How does a protein get a grip on a surface crowded with carboxylates, when arginines lie close by and nonpolar patches are scattered between them? That was the problem posed by this site on the bacterial immunity protein Imm1, a face of strands bordered by loops and a bit of helix. The binder was a nanobody. Every structure and binding effect here was computed rather than measured, and any of them may be mistaken.

The target sequence was: MSQPWVILTRRYGGDTRSPSVAQLAEAVAELYHEILPGMTENDYAEHGAASLCHGFDDGPMYVLEVDRLREVTWEEWGDQDYEQELAPPRRMREVTEDQALRLWSWLAEGQIDRVRSLPWE

The starting nanobody was: QVQLVESGGGLVQAGGSLRLSCAASGNIYNIRRMGWYRQTPGSQRELVATIHAANGFSAGNTNYVDSVKGRFTISGDNAKNTVYLQMSSLKPEDTAVYYCNLKTIDKSSRFRYDYWGQGTQVTVSS

The predicted pose of the binder on its target:
């Protein structure tokens, strides 16, 4: 049986394996609210998203991308190399901070079917 | 570095048509999605249409905001890293700056990038 793994990749990089709920909350908050000294408008535009991956060695990988435009994208992959798409990507718009954190928390806990069954567009 | 070059905007009467083009060039990682957003003053950019690039662009991998379904068609040419937006039956409420978006991923680092064009104005007069 393939072992599951969970990786959070924040908007400016840096992977956090098995992130805590607090780390997920911090990453959503920085997407929605952060203004950093020295950042240009282009820096915000280019680095506007973070992702949480729940994957299995040699098996499927499920991804939730959250961005500063409050869009969430649900992706299902048959591999860890983004080669085999299992389903077309699904989107949710106008996602609140609390909703984004809830989605990431469900994915981190491995609740794949719950996330998949949401009213995606 | 990546550059997106948009073209095809302009002034058109209600009911008319326009075709937008966006070509991506530069040191591009793996393309995951291209798309079009639009923005009016005082509002956040909104998604208009996207096309997912996995295994090449196809009509089955498109998504549209409800307000443009049946009127707009997104298509792409993966070999040229280019996306198109055919706009038909244009309405005054379609007036906006239209931005091309390119989403890529560095597979080794899992880092995701967003690239944006400079925008092209579409103005639909009544």
């Amino acid at each position: 049986m393939s072992q599951p793994w969970v990786i959070l990749t924040r908007r400016y990089g840096g992977d956090t394996r098995s992130p805590s709920v607090a780390q997920l909350a911090e990453a959503v908050a920085e997407l929605y609210h952060e203004i950093l000294p020295g950042m240009t408008e282009n820096d915000y535009a280019e680095h506007g998203a973070a992702s949480l991956c729940h994957g299995f060695d040699d098996g499927p990988m499920y991804v939730l991308e959250v961005d500063r435009l409050r869009e969430v994208t649900w992706e299902e992959w048959g591999d860890q190399d983004y080669e085999q798409e299992l389903a077309p990507p699904r989107r949710m718009r106008e996602v609140t901070e609390d909703q984004a954190l809830r989605l990431w928390s469900w994915l981190a806990e491995g609740q794949i079917d719950r996330v998949r069954s949401l009213p995606w567009e | 570095q990546v550059q997106l070059v948009e073209s095809g905007g302009g002034l058109v009467q209600a009911g008319g048509s326009l075709r937008l083009s966006c070509a991506a060039s530069g040191n591009i990682y793996n393309i995951r999605r291209m798309g079009w957003y639009r923005q009016t003053p005082g509002s956040q950019r909104e998604l208009v249409a996207t096309i997912h690039a996995a295994n090449g662009f196809s009509a089955g991998n498109t998504n549209y905001v409800d307000s443009v379904k049946g009127r707009f068609t997104i298509s792409g040419d993966n070999a040229k890293n280019t996306v198109y937006l055919q706009m038909s039956s244009l309405k005054p409420e379609d007036t906006a700056v239209y931005y091309c978006n390119l989403k890529t991923i560095d597979k080794s680092s899992r880092f995701r990038y967003d690239y944006w064009g400079q925008g092209t104005q579409v103005t639909v007069s009544s």

Residues are numbered sequentially along each chain, not by an antibody scheme. In the starting model, the binder's CDR3 loop met the acids with Lys103, Lys107 and Arg112, while framework residues Tyr37 and Trp116 rested against target Leu69. Each trial was built on, and compared with, the best design so far, which I'll call the reference.

The first trial combined I105L and Y115R in CDR3, and gave a large predicted loss. Binder Ile105 had rested against target Tyr82, and binder Tyr115 against target Glu46. The variant could not be placed reliably on the target, so there were no new contacts to read and no way to divide the blame. The starting design remained the reference.

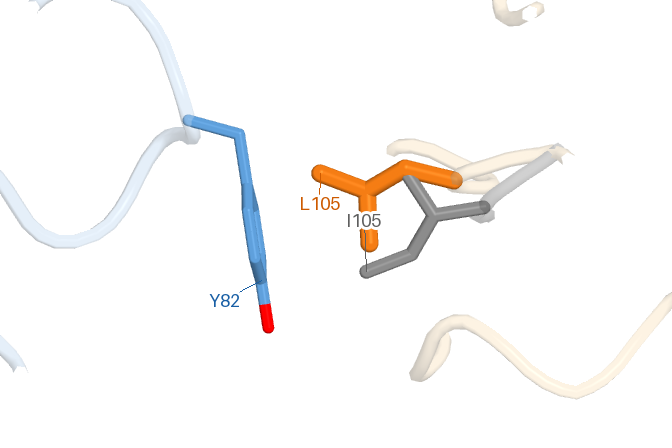
I105L beside target Tyr82, with the variant laid onto the earlier pose, the old side chain in gray, the new one in orange and the target in blue. Here and below, any dashes link polar atoms that lie close in one sampled model; the text goes by what most predictions agree on, which may be fewer bonds.

The second trial, S109T with F111I, was predicted to strengthen binding greatly. Binder Phe111 had spread across target Arg11, Tyr12, Gly13 and His47, whereas isoleucine kept only Gly13. Binder Ser109 had grazed target Asp15, and threonine brushed Thr9 as well. Between them, binder Arg110 moved from target Trp5 onto Ile7 and Thr9, and binder Lys107 gained a hydrogen bond to the backbone of target Tyr82. Perhaps CDR3 settled more comfortably against the strands, although neither substitution could be credited alone. Both were carried forward.

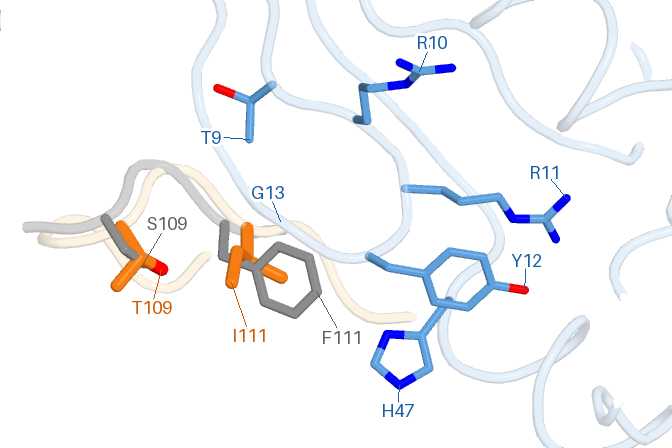
F111I and S109T, with target Thr9, Arg10, Arg11, Tyr12, Gly13 and His47.

A large predicted loss followed T50K, in CDR2. Binder Thr50 had been in light contact with target Arg91, and lysine found no lasting partner. The binder shifted, and target Glu71 lost both its salt bridge to binder Arg33 and its hydrogen bond to binder Tyr37. A long cation was probably a poor neighbor for that arginine, however acidic the rest of the site. Threonine stayed.

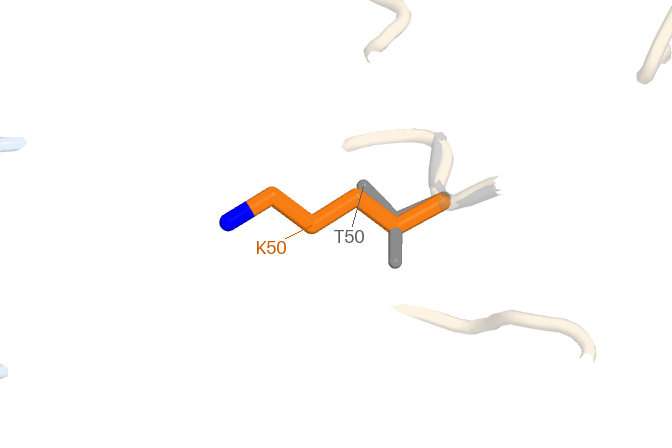
T50K, with the old binder laid onto the new pose and no target residue near enough to draw.

Trial four made T109N in CDR3, and was predicted to weaken binding sharply. Binder Thr109 had only skimmed target Thr9 and Asp15, yet with asparagine no dependable pose emerged. Such faint contacts did not explain so large an effect. Threonine and asparagine prefer different backbone conformations, so the shape of the loop may have been involved. The reference was unchanged.

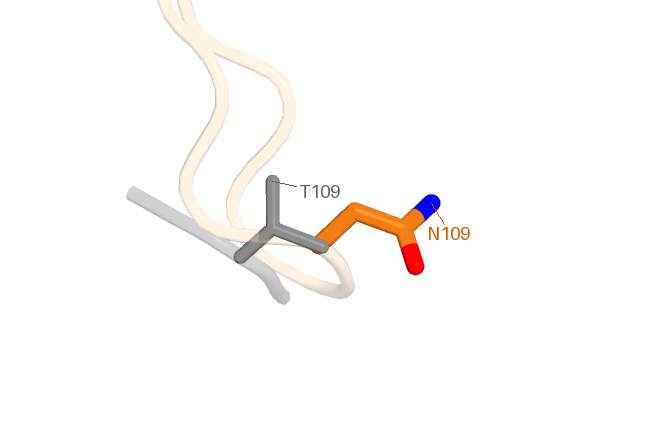
T109N, with the variant laid onto the earlier pose and no target residue within drawing range.

Trial five paired R32H in CDR1 with T109K, and the result was a large predicted loss. In the reference, binder Arg32 formed salt bridges with target Glu65 and Glu75, while binder Thr109 lay at the fringe of the interface. Histidine, shorter and mostly neutral, would be expected to serve those acids poorly. But the variant had no trustworthy pose, and position 109 had already proved sensitive, so either substitution could have been responsible. Neither was kept.

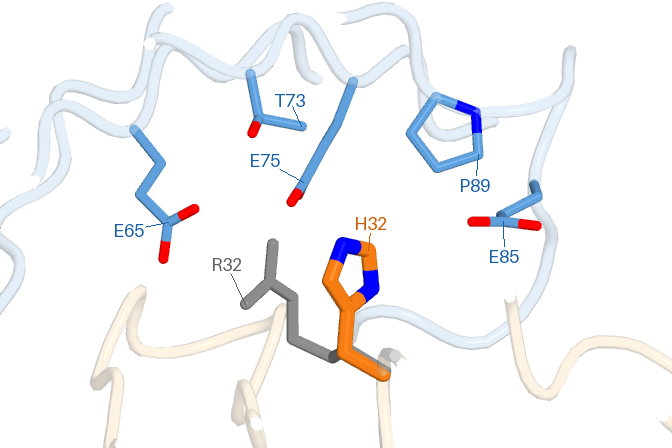
R32H, with the variant laid onto the earlier pose, among target Glu65, Thr73, Glu75, Glu85 and Pro89.

Next came H52F in CDR2, a predicted gain. Binder His52 had hydrogen-bonded to target Glu85 and leaned on Pro89. Phenylalanine gave up the hydrogen bond, kept the proline and added target Thr73, while binder Asp114 drew against target Glu46. A proline ring and a threonine methyl group are natural partners for a nonpolar aromatic, and that fit plausibly outweighed the polar bond. This variant became the reference.

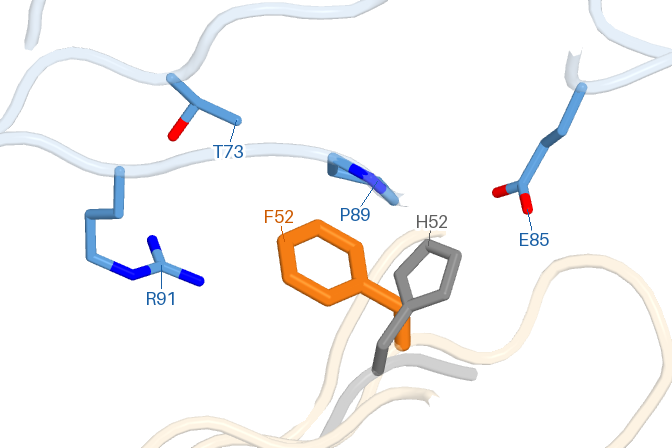
H52F, with target Thr73, Glu85, Pro89 and Arg91.

In trial seven, R32K was predicted to strengthen binding. By now binder Arg32 was bridging only to target Glu75, and lysine preserved that pairing. The differences lay nearby. Binder Arg33 moved its salt bridge from target Glu71 to Glu65, and binder Lys103 settled against target Glu65 while losing its bridge to Asp67. The slimmer cation may have let its neighbors arrange themselves better among the acids. Lys32 joined the reference.

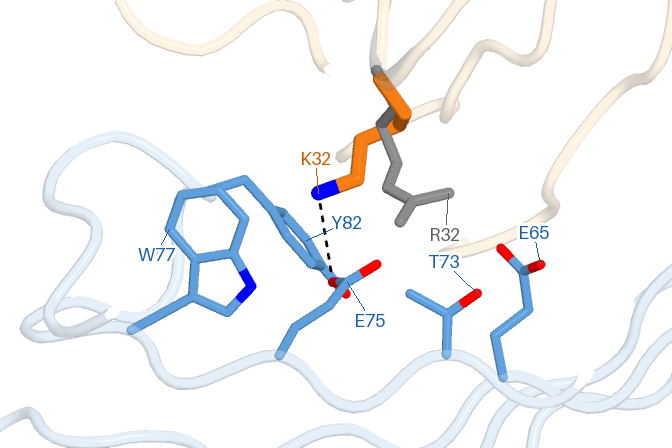
R32K, with target Glu65, Thr73, Glu75, Trp77 and Tyr82.

One position along, R33H brought a predicted loss. Binder Arg33 had a salt bridge to target Glu65, but also sat close to the positive charge of target Arg91. Histidine replaced that arrangement with a hydrogen bond to Arg91. Meanwhile, binder Thr50 lost its own hydrogen bond to that arginine, and binder Val65 left target Arg93. The salt bridge and the surrounding contacts were apparently worth more than relief from the like charge, even with some new packing elsewhere. Arg33 was retained.

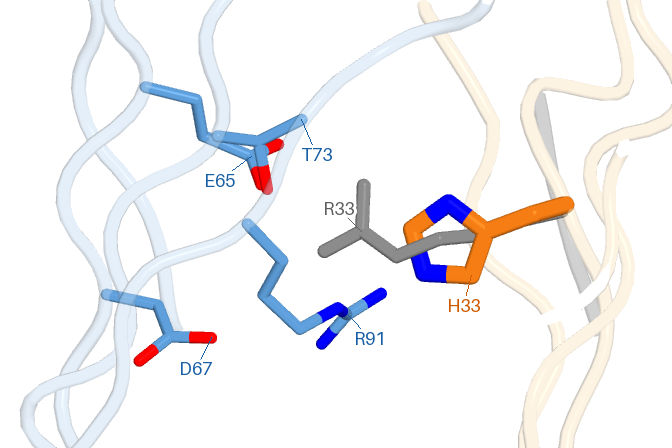
R33H, with target Glu65, Asp67, Thr73 and Arg91.

Trial nine, D114N in CDR3, was predicted to weaken binding greatly. Binder Asp114 had lain against target Glu46 and shared a backbone-to-backbone hydrogen bond with it. Asparagine kept the bond but lost the packing. Farther off, the salt bridges from binder Lys32 to target Glu75 and from binder Arg33 to target Glu65 disappeared, though some new packing formed. Removing an acid near an acidic target might sound helpful, but here it seemed to unsettle the wider charge network. The substitution was dropped.

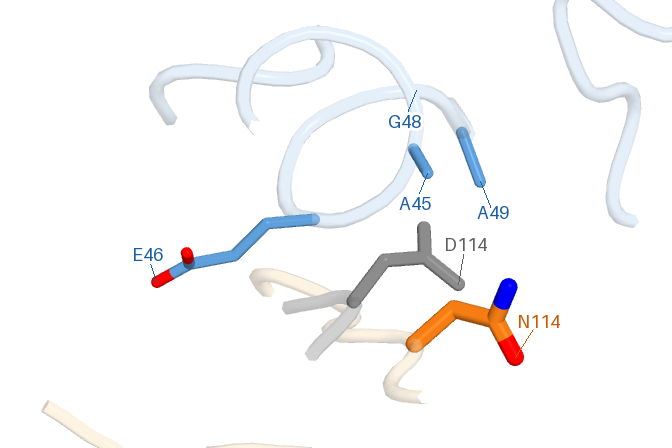
D114N, with target Ala45, Glu46, Gly48 and Ala49.

With N30S in CDR1, the predicted loss was large. Neither asparagine nor serine made a persistent contact with the target. Binder Lys103 lost its salt bridge to target Glu65, and binder Arg112 picked up target Ser51. Asn30 might have helped to shape its loop, but the contacts at that position offered no explanation. The reference kept asparagine.

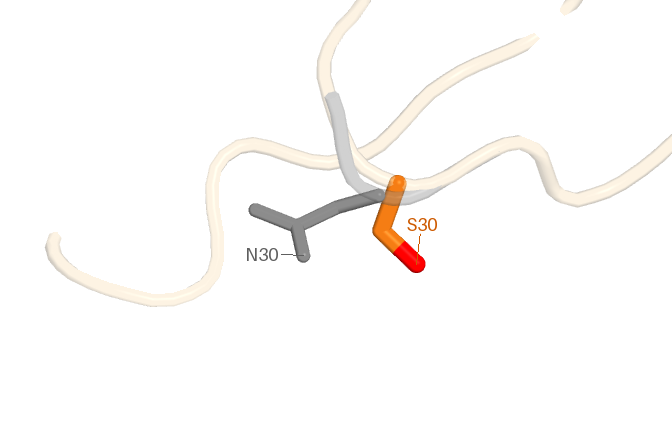
N30S, with no target residue close enough to be shown.

Trial eleven joined A53Y in CDR2 to S108G in CDR3, and was predicted to weaken binding. Neither binder position engaged the target steadily, before or after, so the contacts left this result unexplained. Tyrosine adds bulk and glycine adds backbone freedom, and either might have disturbed a loop. Both were set aside.

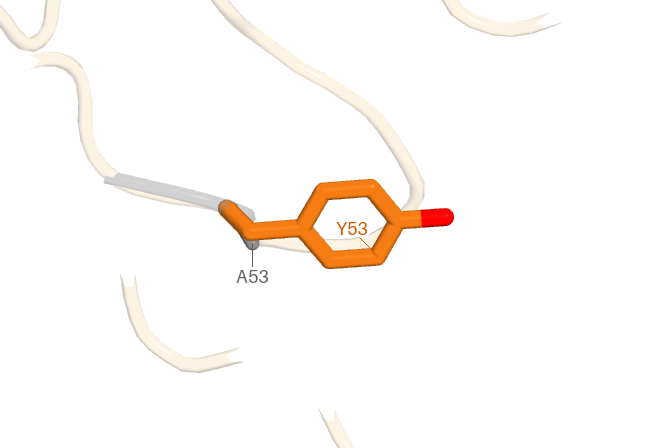
A53Y, with no target residue near enough to appear.

In trial twelve, S108G with D114M left predicted binding about the same. Binder position 108 still had no stable partner. Methionine kept the backbone hydrogen bond to target Glu46, and exchanged packing on that residue for packing on target Asp67 and Leu69. Binder Arg33 switched from target Glu65 to Glu71, and binder Lys103 regained its bridge to target Asp67. So a negative charge at 114 was not essential, at least alongside Gly108, and methionine may have found compensation that asparagine could not reach. With no advantage shown, the reference stood.

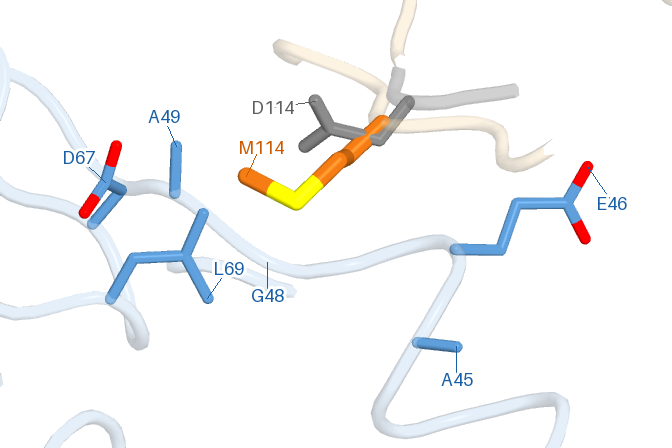
D114M, with target Ala45, Glu46, Gly48, Ala49, Asp67 and Leu69.

The substitution I105W produced a large predicted loss. Binder Ile105 had sat against target Tyr82, and tryptophan touched both Tyr82 and Asp81. But the whole binder shifted. New contacts appeared elsewhere, while binder Tyr37 lost its packing on target Leu69 and its hydrogen bond to Glu71. The big indole ring seemed to fit only at the expense of the framework's hold, and it was not adopted.

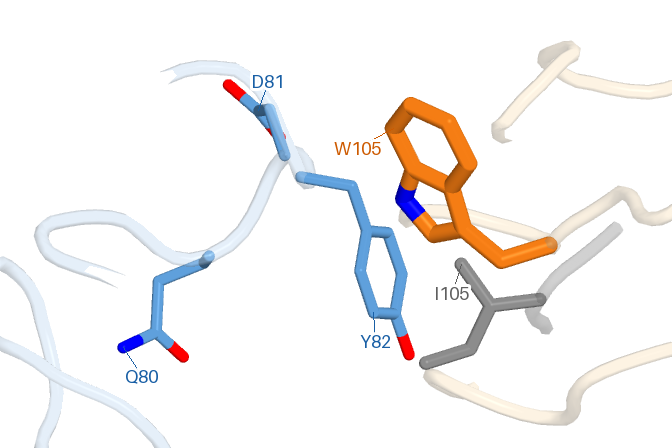
I105W, with the old binder laid onto the new pose, beside target Gln80, Asp81 and Tyr82.

Trial fourteen made I105L alone, and it was predicted to weaken binding. Leucine met target Tyr82, as isoleucine had, but binder Phe52 lost contact with target Arg91, and binder Val65 with target Arg93. These side chains are isomers, so greasiness alone was evidently not enough, and the position of the branch may have influenced how the binder sat. Ile105 stayed.

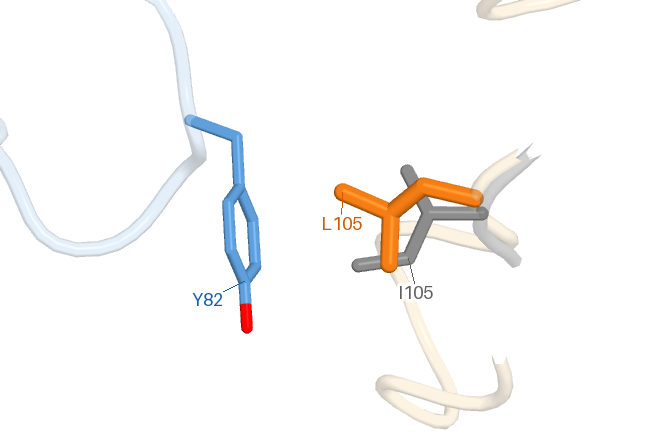
I105L, with target Tyr82.

For I111E, the outcome was a large predicted loss. Binder Ile111 had covered target Gly13, whereas glutamate made no lasting contact. The pose moved, and binder Tyr37 came away from target Glu71. A glycine surface offers a carboxylate little in exchange for its water, and the site's acids may have repelled it as well. The reference kept isoleucine.

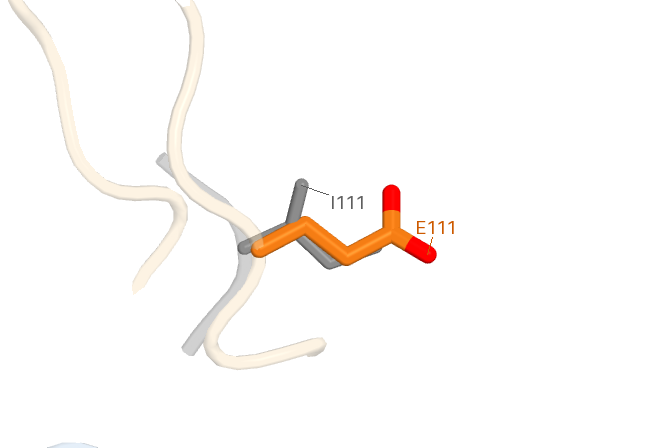
I111E, with the old binder laid onto the new pose and no target residue close enough to draw.

The best design overall was therefore the one from trial seven. It carried R32K, H52F, S109T and F111I, which together gave a large predicted gain over the start and a confidently modelled interface.

Its sequence was: QVQLVESGGGLVQAGGSLRLSCAASGNIYNIKRMGWYRQTPGSQRELVATIFAANGFSAGNTNYVDSVKGRFTISGDNAKNTVYLQMSSLKPEDTAVYYCNLKTIDKSTRIRYDYWGQGTQVTVSS

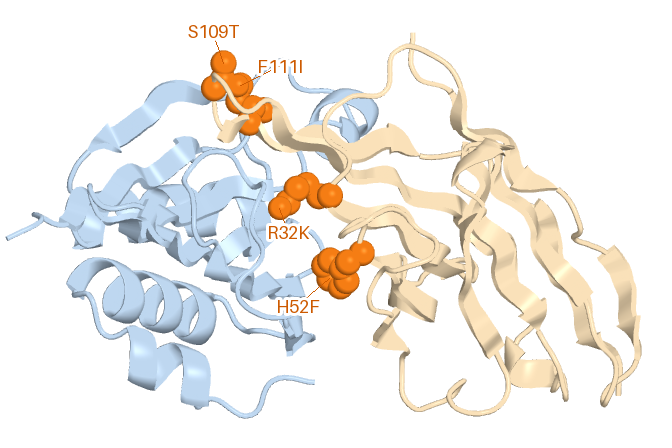
The whole final complex, with the target in pale blue, the binder in pale orange and the side chains that differ from the start as orange spheres.

So what did this target want from a binder? The predictions favored positive charges placed where acids could answer them: binder Lys32 at target Glu75, binder Arg33 and Lys103 at target Glu65, and binder Arg112 at both. Binder Lys107 and Arg110 likewise paired with target Glu83 and Asp15, respectively. Lysine was preferred to arginine at 32, and arginine to histidine at 33, while the other cations were never varied.

Around those charges, the predictions favored well-fitted nonpolar side chains: phenylalanine at binder position 52 against target Thr73, Pro89 and Arg91, isoleucine at 105 against target Tyr82, and isoleucine at 111 over target Gly13, accompanied by threonine at 109. Binder Tyr37 and Trp116, also never varied, covered target Leu69. Binder position 114 held target Glu46 through the backbone, and fared well as aspartate or, alongside Gly108, as methionine, but poorly as asparagine.

The things to avoid in the binder, on these predictions, were lysine at 50 near target Arg91, an acid at 111, and extra bulk or altered branching at 105. The predictions also favored keeping Asn30 and Thr109, where modest substitutions were costly even though those residues made little or no contact with the target.